# Mutating a minibinder against YajD

Our target is the putative HNH nuclease YajD from Weissella.

Target sequence: MPRVHRCYYHDCRKTVSLGERYCDEHAGLIQRNTQSDKDYDNRRHRDVERDNRHRFYKSKPWRKLRLIILDRDMNLCQYCALNNRVTVADMVDHIVPREVDESMELEADNLVASCNSCHRLKQDWEQRHYGTGQRNKLDSNAILIKDIHFIKEVFKDAKN

Starting binder sequence: MPKRTFVEFVLREAKKLGLEPTVADFPEVARVYERIAGEIEGEYNPEAAEAVKAVLRRLAEERR

Predicted complex (target, then binder):
């Protein structure tokens, strides 16, 4: 299944393949821009992406599911548990990040309770494995890691 | 009490005993509390809390 993200154009809900920023409708607009317009569009793109992330995490479906996952995981960090550590969870993490594959953003099997320390280690690993992060390019060839046992080593040095 | 608060309670009491609990210990102590209090998410139950502390003391002695 091809990995996708939403078109970066303001309020557009179309999806596009990784490596593309805009859907067919909006890609033509960007190609006509000058260098100055290109810089302006890049800043706007980052703002829209940030707003979309905030909207998702404030949504009612997410807030309800977060509570279900915390209860399922007994409010214990599942990444710490891989290394026999017991740590109170602070948040719910997407095993496959939303930036990589939004189709799993509300899938319980793609969610685990996590402490902040493991979440930070996970984000660093994701940047290296998937190319996630504001200043990086996603790696369309990266294998999706859906089972956290495969990345146990990432969390061995977590500080709680 | 909120379930997060219950987990924090267990961790604090284990620390006082020098016990490092395992993930498997948490369903056990939760069942002990629930048997007495009926549910974790509700009014704090001192008798249930003391029963959990007793289980933790036993585990601490067993794992010395």
């Amino acid at each position: 299944m091809p990995r996708v993200h939403r078109c970066y154009y303001h309020d557009c809900r179309k999806t596009v393949s990784l490596g593309e920023r805009y859907c067919d409708e909006h890609a033509g607009l960007i190609q006509r821009n000058t260098q100055s317009d290109k810089d302006y569009d890049n800043r706007r793109h980052r703002d829209v992406e940030r707003d979309n992330r905030h909207r998702f995490y404030k949504s009612k479906p997410w807030r309800k599911l977060r509570l279900i996952i915390l209860d399922r995981d007994m409010n214990l960090c599942q990444y710490c548990a891989l290394n026999n550590r017991v740590t109170v969870a602070d948040m719910v993490d997407h095993i496959v990040p939303r930036e990589v594959d939004e189709s799993m953003e509300l899938e319980a099997d793609n969610l685990v309770a996590s402490c902040n320390s493991c979440h930070r280690l996970k984000q660093d690993w994701e940047q290296r494995h998937y190319g996630t992060g504001q200043r990086n390019k996603l790696d369309s060839n990266a294998i999706l890691i859906k089972d956290i046992h495969f990345i146990k080593e990432v969390f061995k040095d977590a500080k709680n | 009490m909120p379930k997060r608060t219950f987990v924090e309670f267990v961790l604090r009491e284990a620390k006082k005993l020098g016990l490092e609990p395992t993930v498997a210990d948490f369903p056990e102590v939760a069942r002990v509390y629930e048997r007495i209090a009926g549910e974790i998410e509700g009014e704090y139950n001192p008798e249930a809390a003391e029963a959990v502390k007793a289980v933790l003391r036993r585990l601490a002695e067993e794992r010395r």

Every structure and outcome here is a computational prediction, and none comes from an assay.

## E8Q, L11K and F26W

We begin with E8Q, L11K and F26W. In the starting binder, our first baseline, Glu8 grazes target Val88, Leu11 rests on target Val86, and Phe26 lies against target Leu76 and Val86.

Predicted affinity falls. Lys11 adds a hydrogen bond to the target's Val86 backbone, and Trp26 reaches target Met74. Placing a charge beside valine, or enlarging the ring, may cost more than these contacts return.

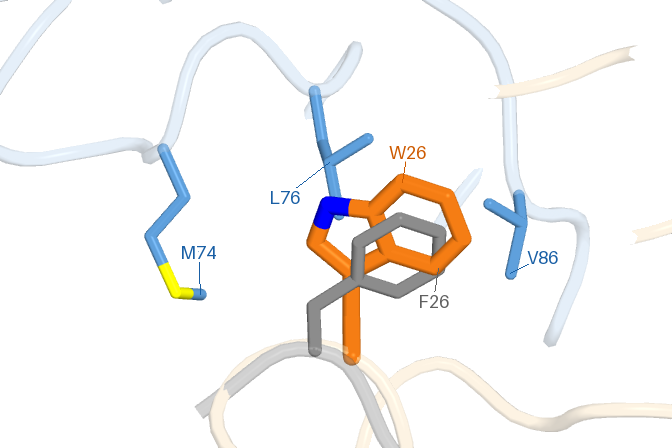
F26W, with the old side chain gray, the new one orange, and target Met74, Leu76 and Val86 blue. Only one of the repeated predictions is pictured each time, with dashes for its possible hydrogen bonds; the text counts only contacts that most of the models share.

## T22L and F26Y

T22L replaces a loop threonine that brushes target Val86, while F26Y adds a hydroxyl to the ring on target Leu76 and Val86.

The pair is predicted to be severely damaging, and no reliable binding arrangement emerges. We cannot separate the two effects here.

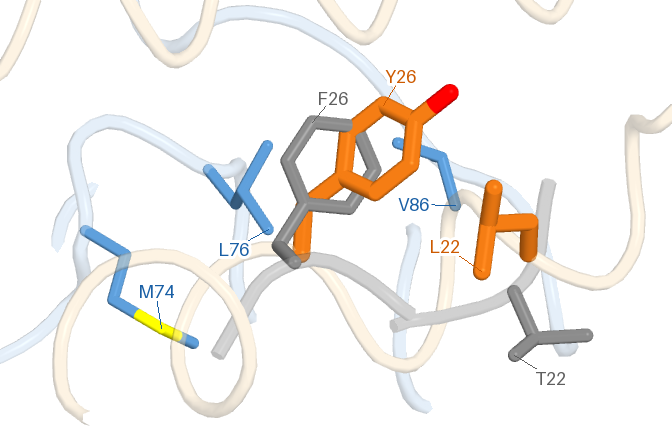
F26Y and T22L on the baseline pose, with target Met74, Leu76 and Val86.

## F26P and P27F

Now F26P and P27F swap neighbors in the binder's second helix, where Phe26 meets target Leu76 and Val86, and Pro27 meets target Met74.

Predicted affinity drops sharply, leaving the binder's placement uncertain. The swap probably turns the ring away from its hydrophobic patch, and the shifted proline may distort the helix.

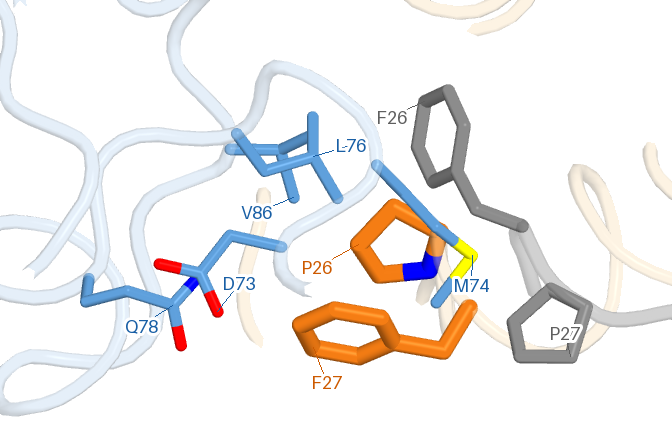
F26P and P27F, with target Asp73, Met74, Leu76, Gln78 and Val86.

## R4I, E8Q and F26A

Consider R4I, E8Q and F26A. Binder Arg4 touches target Val88, hydrogen-bonds to the Ala89 backbone and forms a salt bridge with Asp90. Glu8 skims target Val88, and Phe26 covers target Leu76 and Val86.

This variant is predicted to impair binding greatly. It has no dependable pose, plausibly because it gives up both arginine's polar links and the ring's surface.

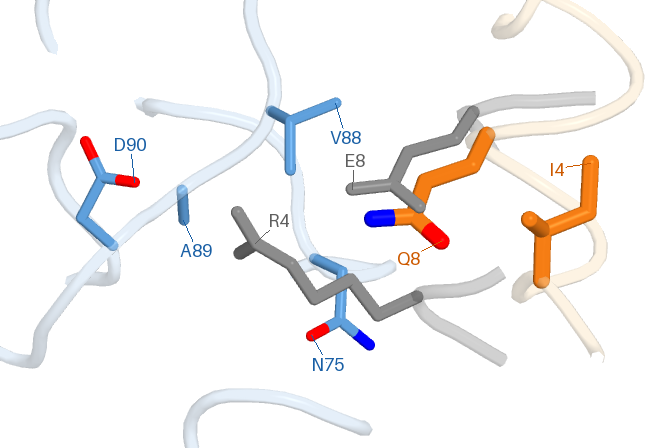
R4I and E8Q on the baseline pose, with target Asn75, Val88, Ala89 and Asp90.

## R4K, A14L and P27E

Next come R4K, A14L and P27E. Arg4 engages target Val88, Ala89 and Asp90, Ala14 has no lasting target contact, and Pro27 leans on target Met74.

The combination is predicted to be damaging. Lys4 lies along target Asn75 and Val88 without arginine's polar links, and Glu27 leaves target Met74. Those losses may matter, but so may the added bulk at binder position 14.

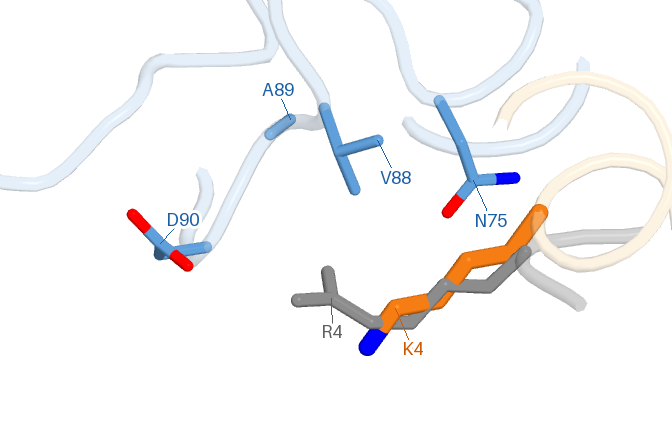
R4K beside target Asn75, Val88, Ala89 and Asp90.

## R4S, F26L and P27L

R4S, F26L and P27L replace the arginine paired with target Asp90, the ring on target Leu76 and Val86, and the proline on target Met74.

Predicted affinity falls steeply, with no convincing complex. Leucine is hydrophobic, but perhaps cannot stand in for a flat ring, and serine lacks arginine's reach.

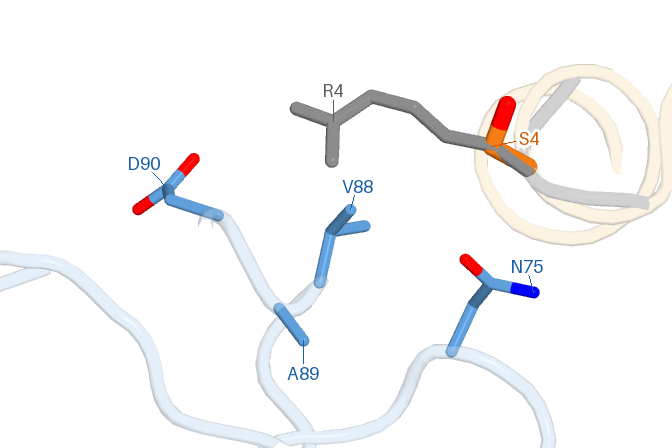
R4S on the baseline pose, near target Asn75, Val88, Ala89 and Asp90.

## T5E, V7A and P21V

Take T5E, V7A and P21V. In the first helix, Thr5 makes no persistent target contact and Val7 presses against target Val88. In the loop, Pro21 just reaches target Val86.

Predicted affinity rises greatly, and this becomes the baseline. Glu5 stays off the target, Ala7 lightly touches target Met74, Leu76 and Val88, and Val21 only grazes target Val86. Elsewhere, Arg4 gains target Asn75, while binder Val23 meets target Asn84 and hydrogen-bonds to it through its own backbone. The smaller alanine may let the binder settle closer, although no variant isolates it.

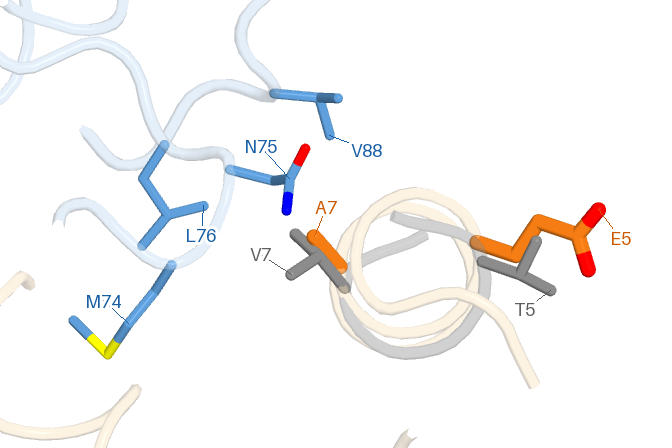
V7A and T5E, with target Met74, Asn75, Leu76 and Val88.

## A7P and L11E

A7P and L11E alter the first helix, where Ala7 skims target Met74, Leu76 and Val88, and Leu11 sits on target Val86.

They are predicted to be highly damaging, and the pose becomes unreliable. Proline likely disrupts the helix, while glutamate is a poor partner for valine.

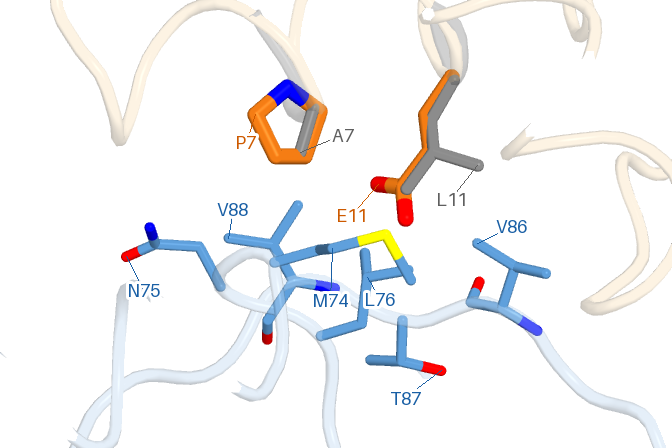
A7P and L11E on the baseline pose, with target residues including Met74, Leu76, Val86 and Val88.

## R4K and F26H

Here we have R4K and F26H. In this baseline, Arg4 contacts target Asn75, Val88, Ala89 and Asp90, and Phe26 rests on target Met74 and Leu76.

We see a large fall in predicted affinity and no trustworthy pose. Histidine may be too small and polar for this hydrophobic patch.

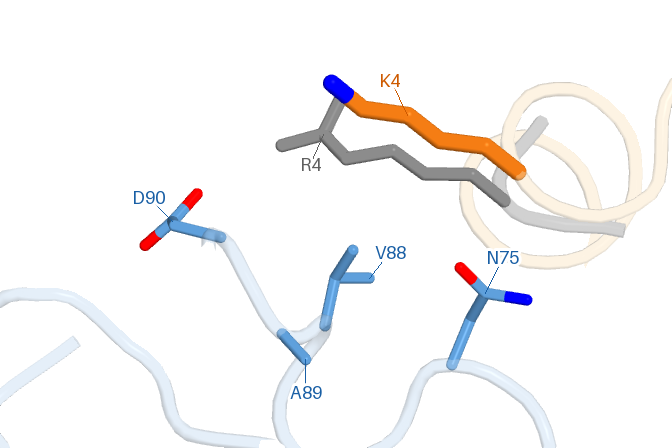
R4K overlaid on the baseline pose, with target Asn75, Val88, Ala89 and Asp90.

## K3R and L11F

K3R and L11F enlarge two binder residues: Lys3, which forms a salt bridge with target Asp71, and Leu11, on target Val86.

Together they are predicted to impair binding severely, leaving no clear placement. Charge and hydrophobic character are conserved, so shape is the likelier problem.

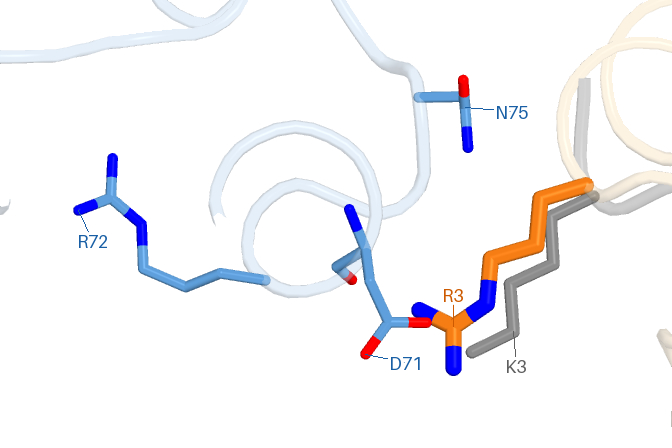
K3R on the baseline pose, with target Asp71, Arg72 and Asn75.

## R4K and F26Y

Now R4K is paired with F26Y. Again, Arg4 spans target Asn75, Val88, Ala89 and Asp90, and Phe26 touches target Met74 and Leu76.

This pair is predicted to be advantageous, and we carry both forward. Lys4 retains only target Asn75 and Val88, but Tyr26 covers target Met74, Leu76 and Val86. In the binder's loop, Val21 settles onto target Val86 and Thr22 onto target Asn84.

Only position 26 distinguishes this from the histidine variant, so tyrosine is preferred there, probably for its larger hydrophobic face. Both mutations appeared in earlier losing variants, which suggests that their companions or backgrounds mattered.

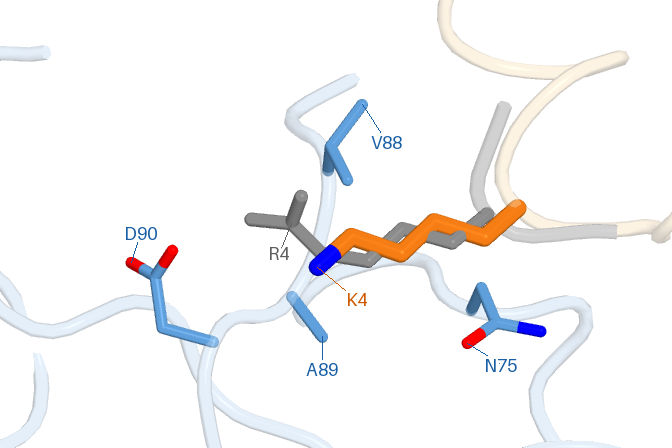
R4K with target Asn75, Val88, Ala89 and Asp90.

## I40L and L59K

I40L changes a binder loop and L59K the third helix. Neither original residue holds a contact with the target.

The variant is predicted to improve binding and becomes the baseline. The new residues also stay off the target, yet Lys3 gains target Met74 and a hydrogen bond to the Asp71 backbone. The effect is presumably indirect, since contacts at the mutated sites cannot explain it.

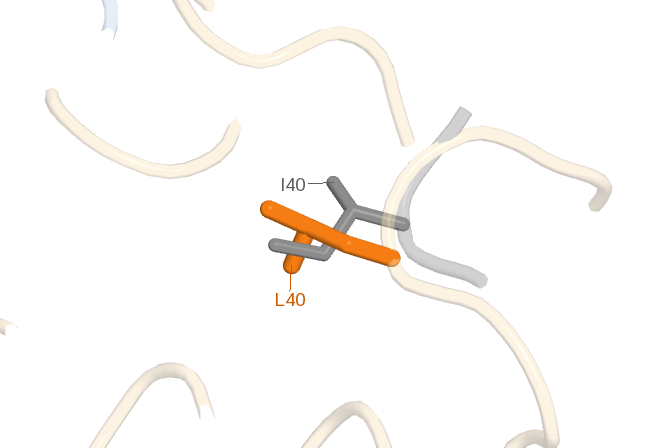
I40L, with no target residue near enough to draw.

## E8K and E41K

E8K and E41K reverse two charges. Binder Glu8 now lies against target Val88, and binder Glu41 sits near the similarly negative target Asp71.

The mutations are predicted to be tolerated, with about the same affinity, so the baseline stands. Lys8 only brushes target Val88, and Lys41 has no regular partner. Relief of repulsion might offset lost packing, or both might matter little.

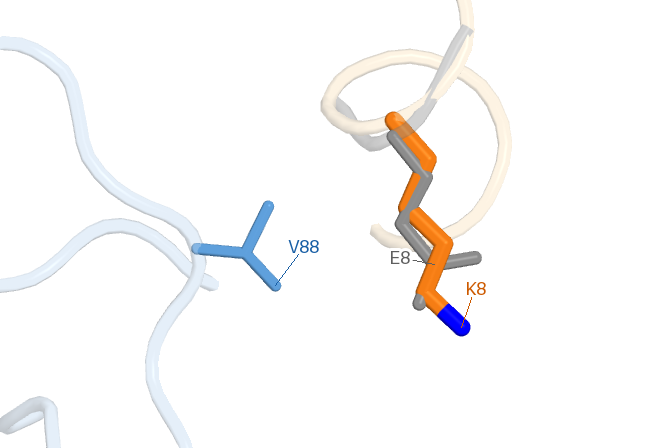
E8K next to target Val88.

## K3R and E8K

What about K3R with E8K? Lys3 holds target Asp71 through packing, a salt bridge and a backbone hydrogen bond, and touches target Met74. Glu8 rests on target Val88.

Predicted affinity falls. Arg3 keeps only the salt bridge, and Lys8 scarcely reaches target Val88. Both variants containing K3R lose ground, suggesting that lysine fits better, though neither tests it alone.

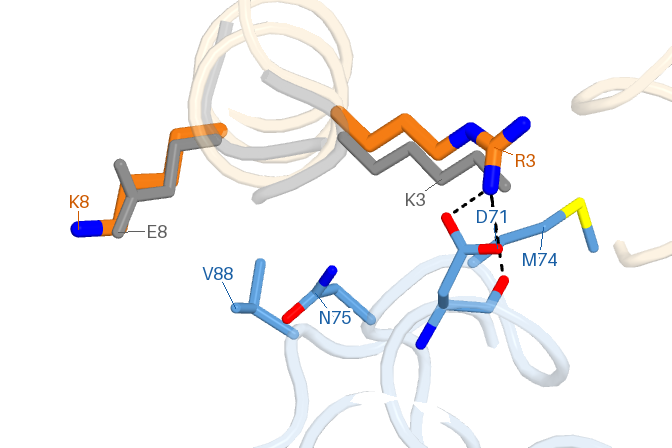
K3R and E8K, with target Asp71, Met74, Asn75 and Val88.

## V23A and E41A

V23A trims the valine against target Ala81 and Asn84, and E41A removes the negative charge near target Asp71.

Predicted affinity is essentially unchanged, and we keep the baseline. Ala23 retains both partners, and the binder's backbone gains hydrogen bonds to target Asn84. Meanwhile, Glu8, Leu11 and Val21 lose packing against target Val88, Thr87 and Val86, respectively, perhaps cancelling the gain.

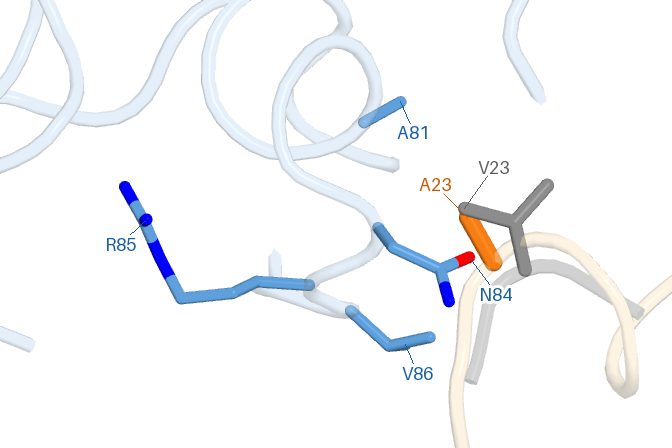
V23A with target Ala81, Asn84, Arg85 and Val86.

## A7R, A24S and E41K

This variant combines A7R, A24S and E41K. Ala7 lightly touches target Leu76 and Val88, Ala24 grazes target Asn84, and Glu41 neighbors target Asp71.

Predicted affinity plunges, and no credible pose remains. Since E41K appeared in a tolerated pair, we might suspect crowding by arginine at position 7, without excluding A24S.

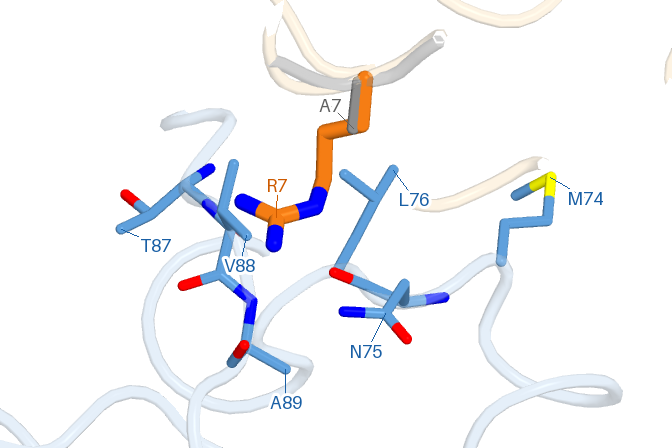
A7R on the baseline pose, with target residues including Met74, Leu76 and Val88.

## What YajD wants from a binder

The best design carries R4K, T5E, V7A, P21V, F26Y, I40L and L59K. Its predicted binding is far better than at the start, and its interface is modelled with confidence.

Final sequence: MPKKEFAEFVLREAKKLGLEVTVADYPEVARVYERIAGELEGEYNPEAAEAVKAVLRRKAEERR

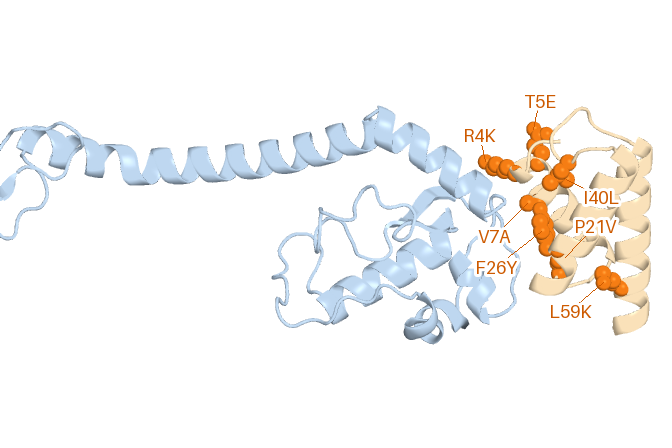
The final complex, with the target pale blue, the binder pale orange, and side chains that differ from the start as orange spheres.

The predictions favor a binder that covers the target's hydrophobic Leu76, Val86 and Val88 and adds polar links around them. On the first helix, that means Lys3 pairing with target Asp71, Lys4 lying along target Asn75 and Val88, a small residue at position 7, and Leu11 against target Val86 and Thr87. A salt bridge to target Asp90 appears dispensable.

In the following loop and second helix, they favor an aromatic Tyr26 on target Leu76 and Val86, Val21 on target Val86, and Thr22 beside target Asn84. Position 23 suits a compact hydrophobic residue that meets target Ala81 and offers its backbone to target Asn84.

They disfavor variants with proline or arginine at binder position 7, charge or an aromatic ring at 11, arginine at 3, or histidine or a nonaromatic residue at 26. Because the mutations always come in groups, most of these preferences remain inferences.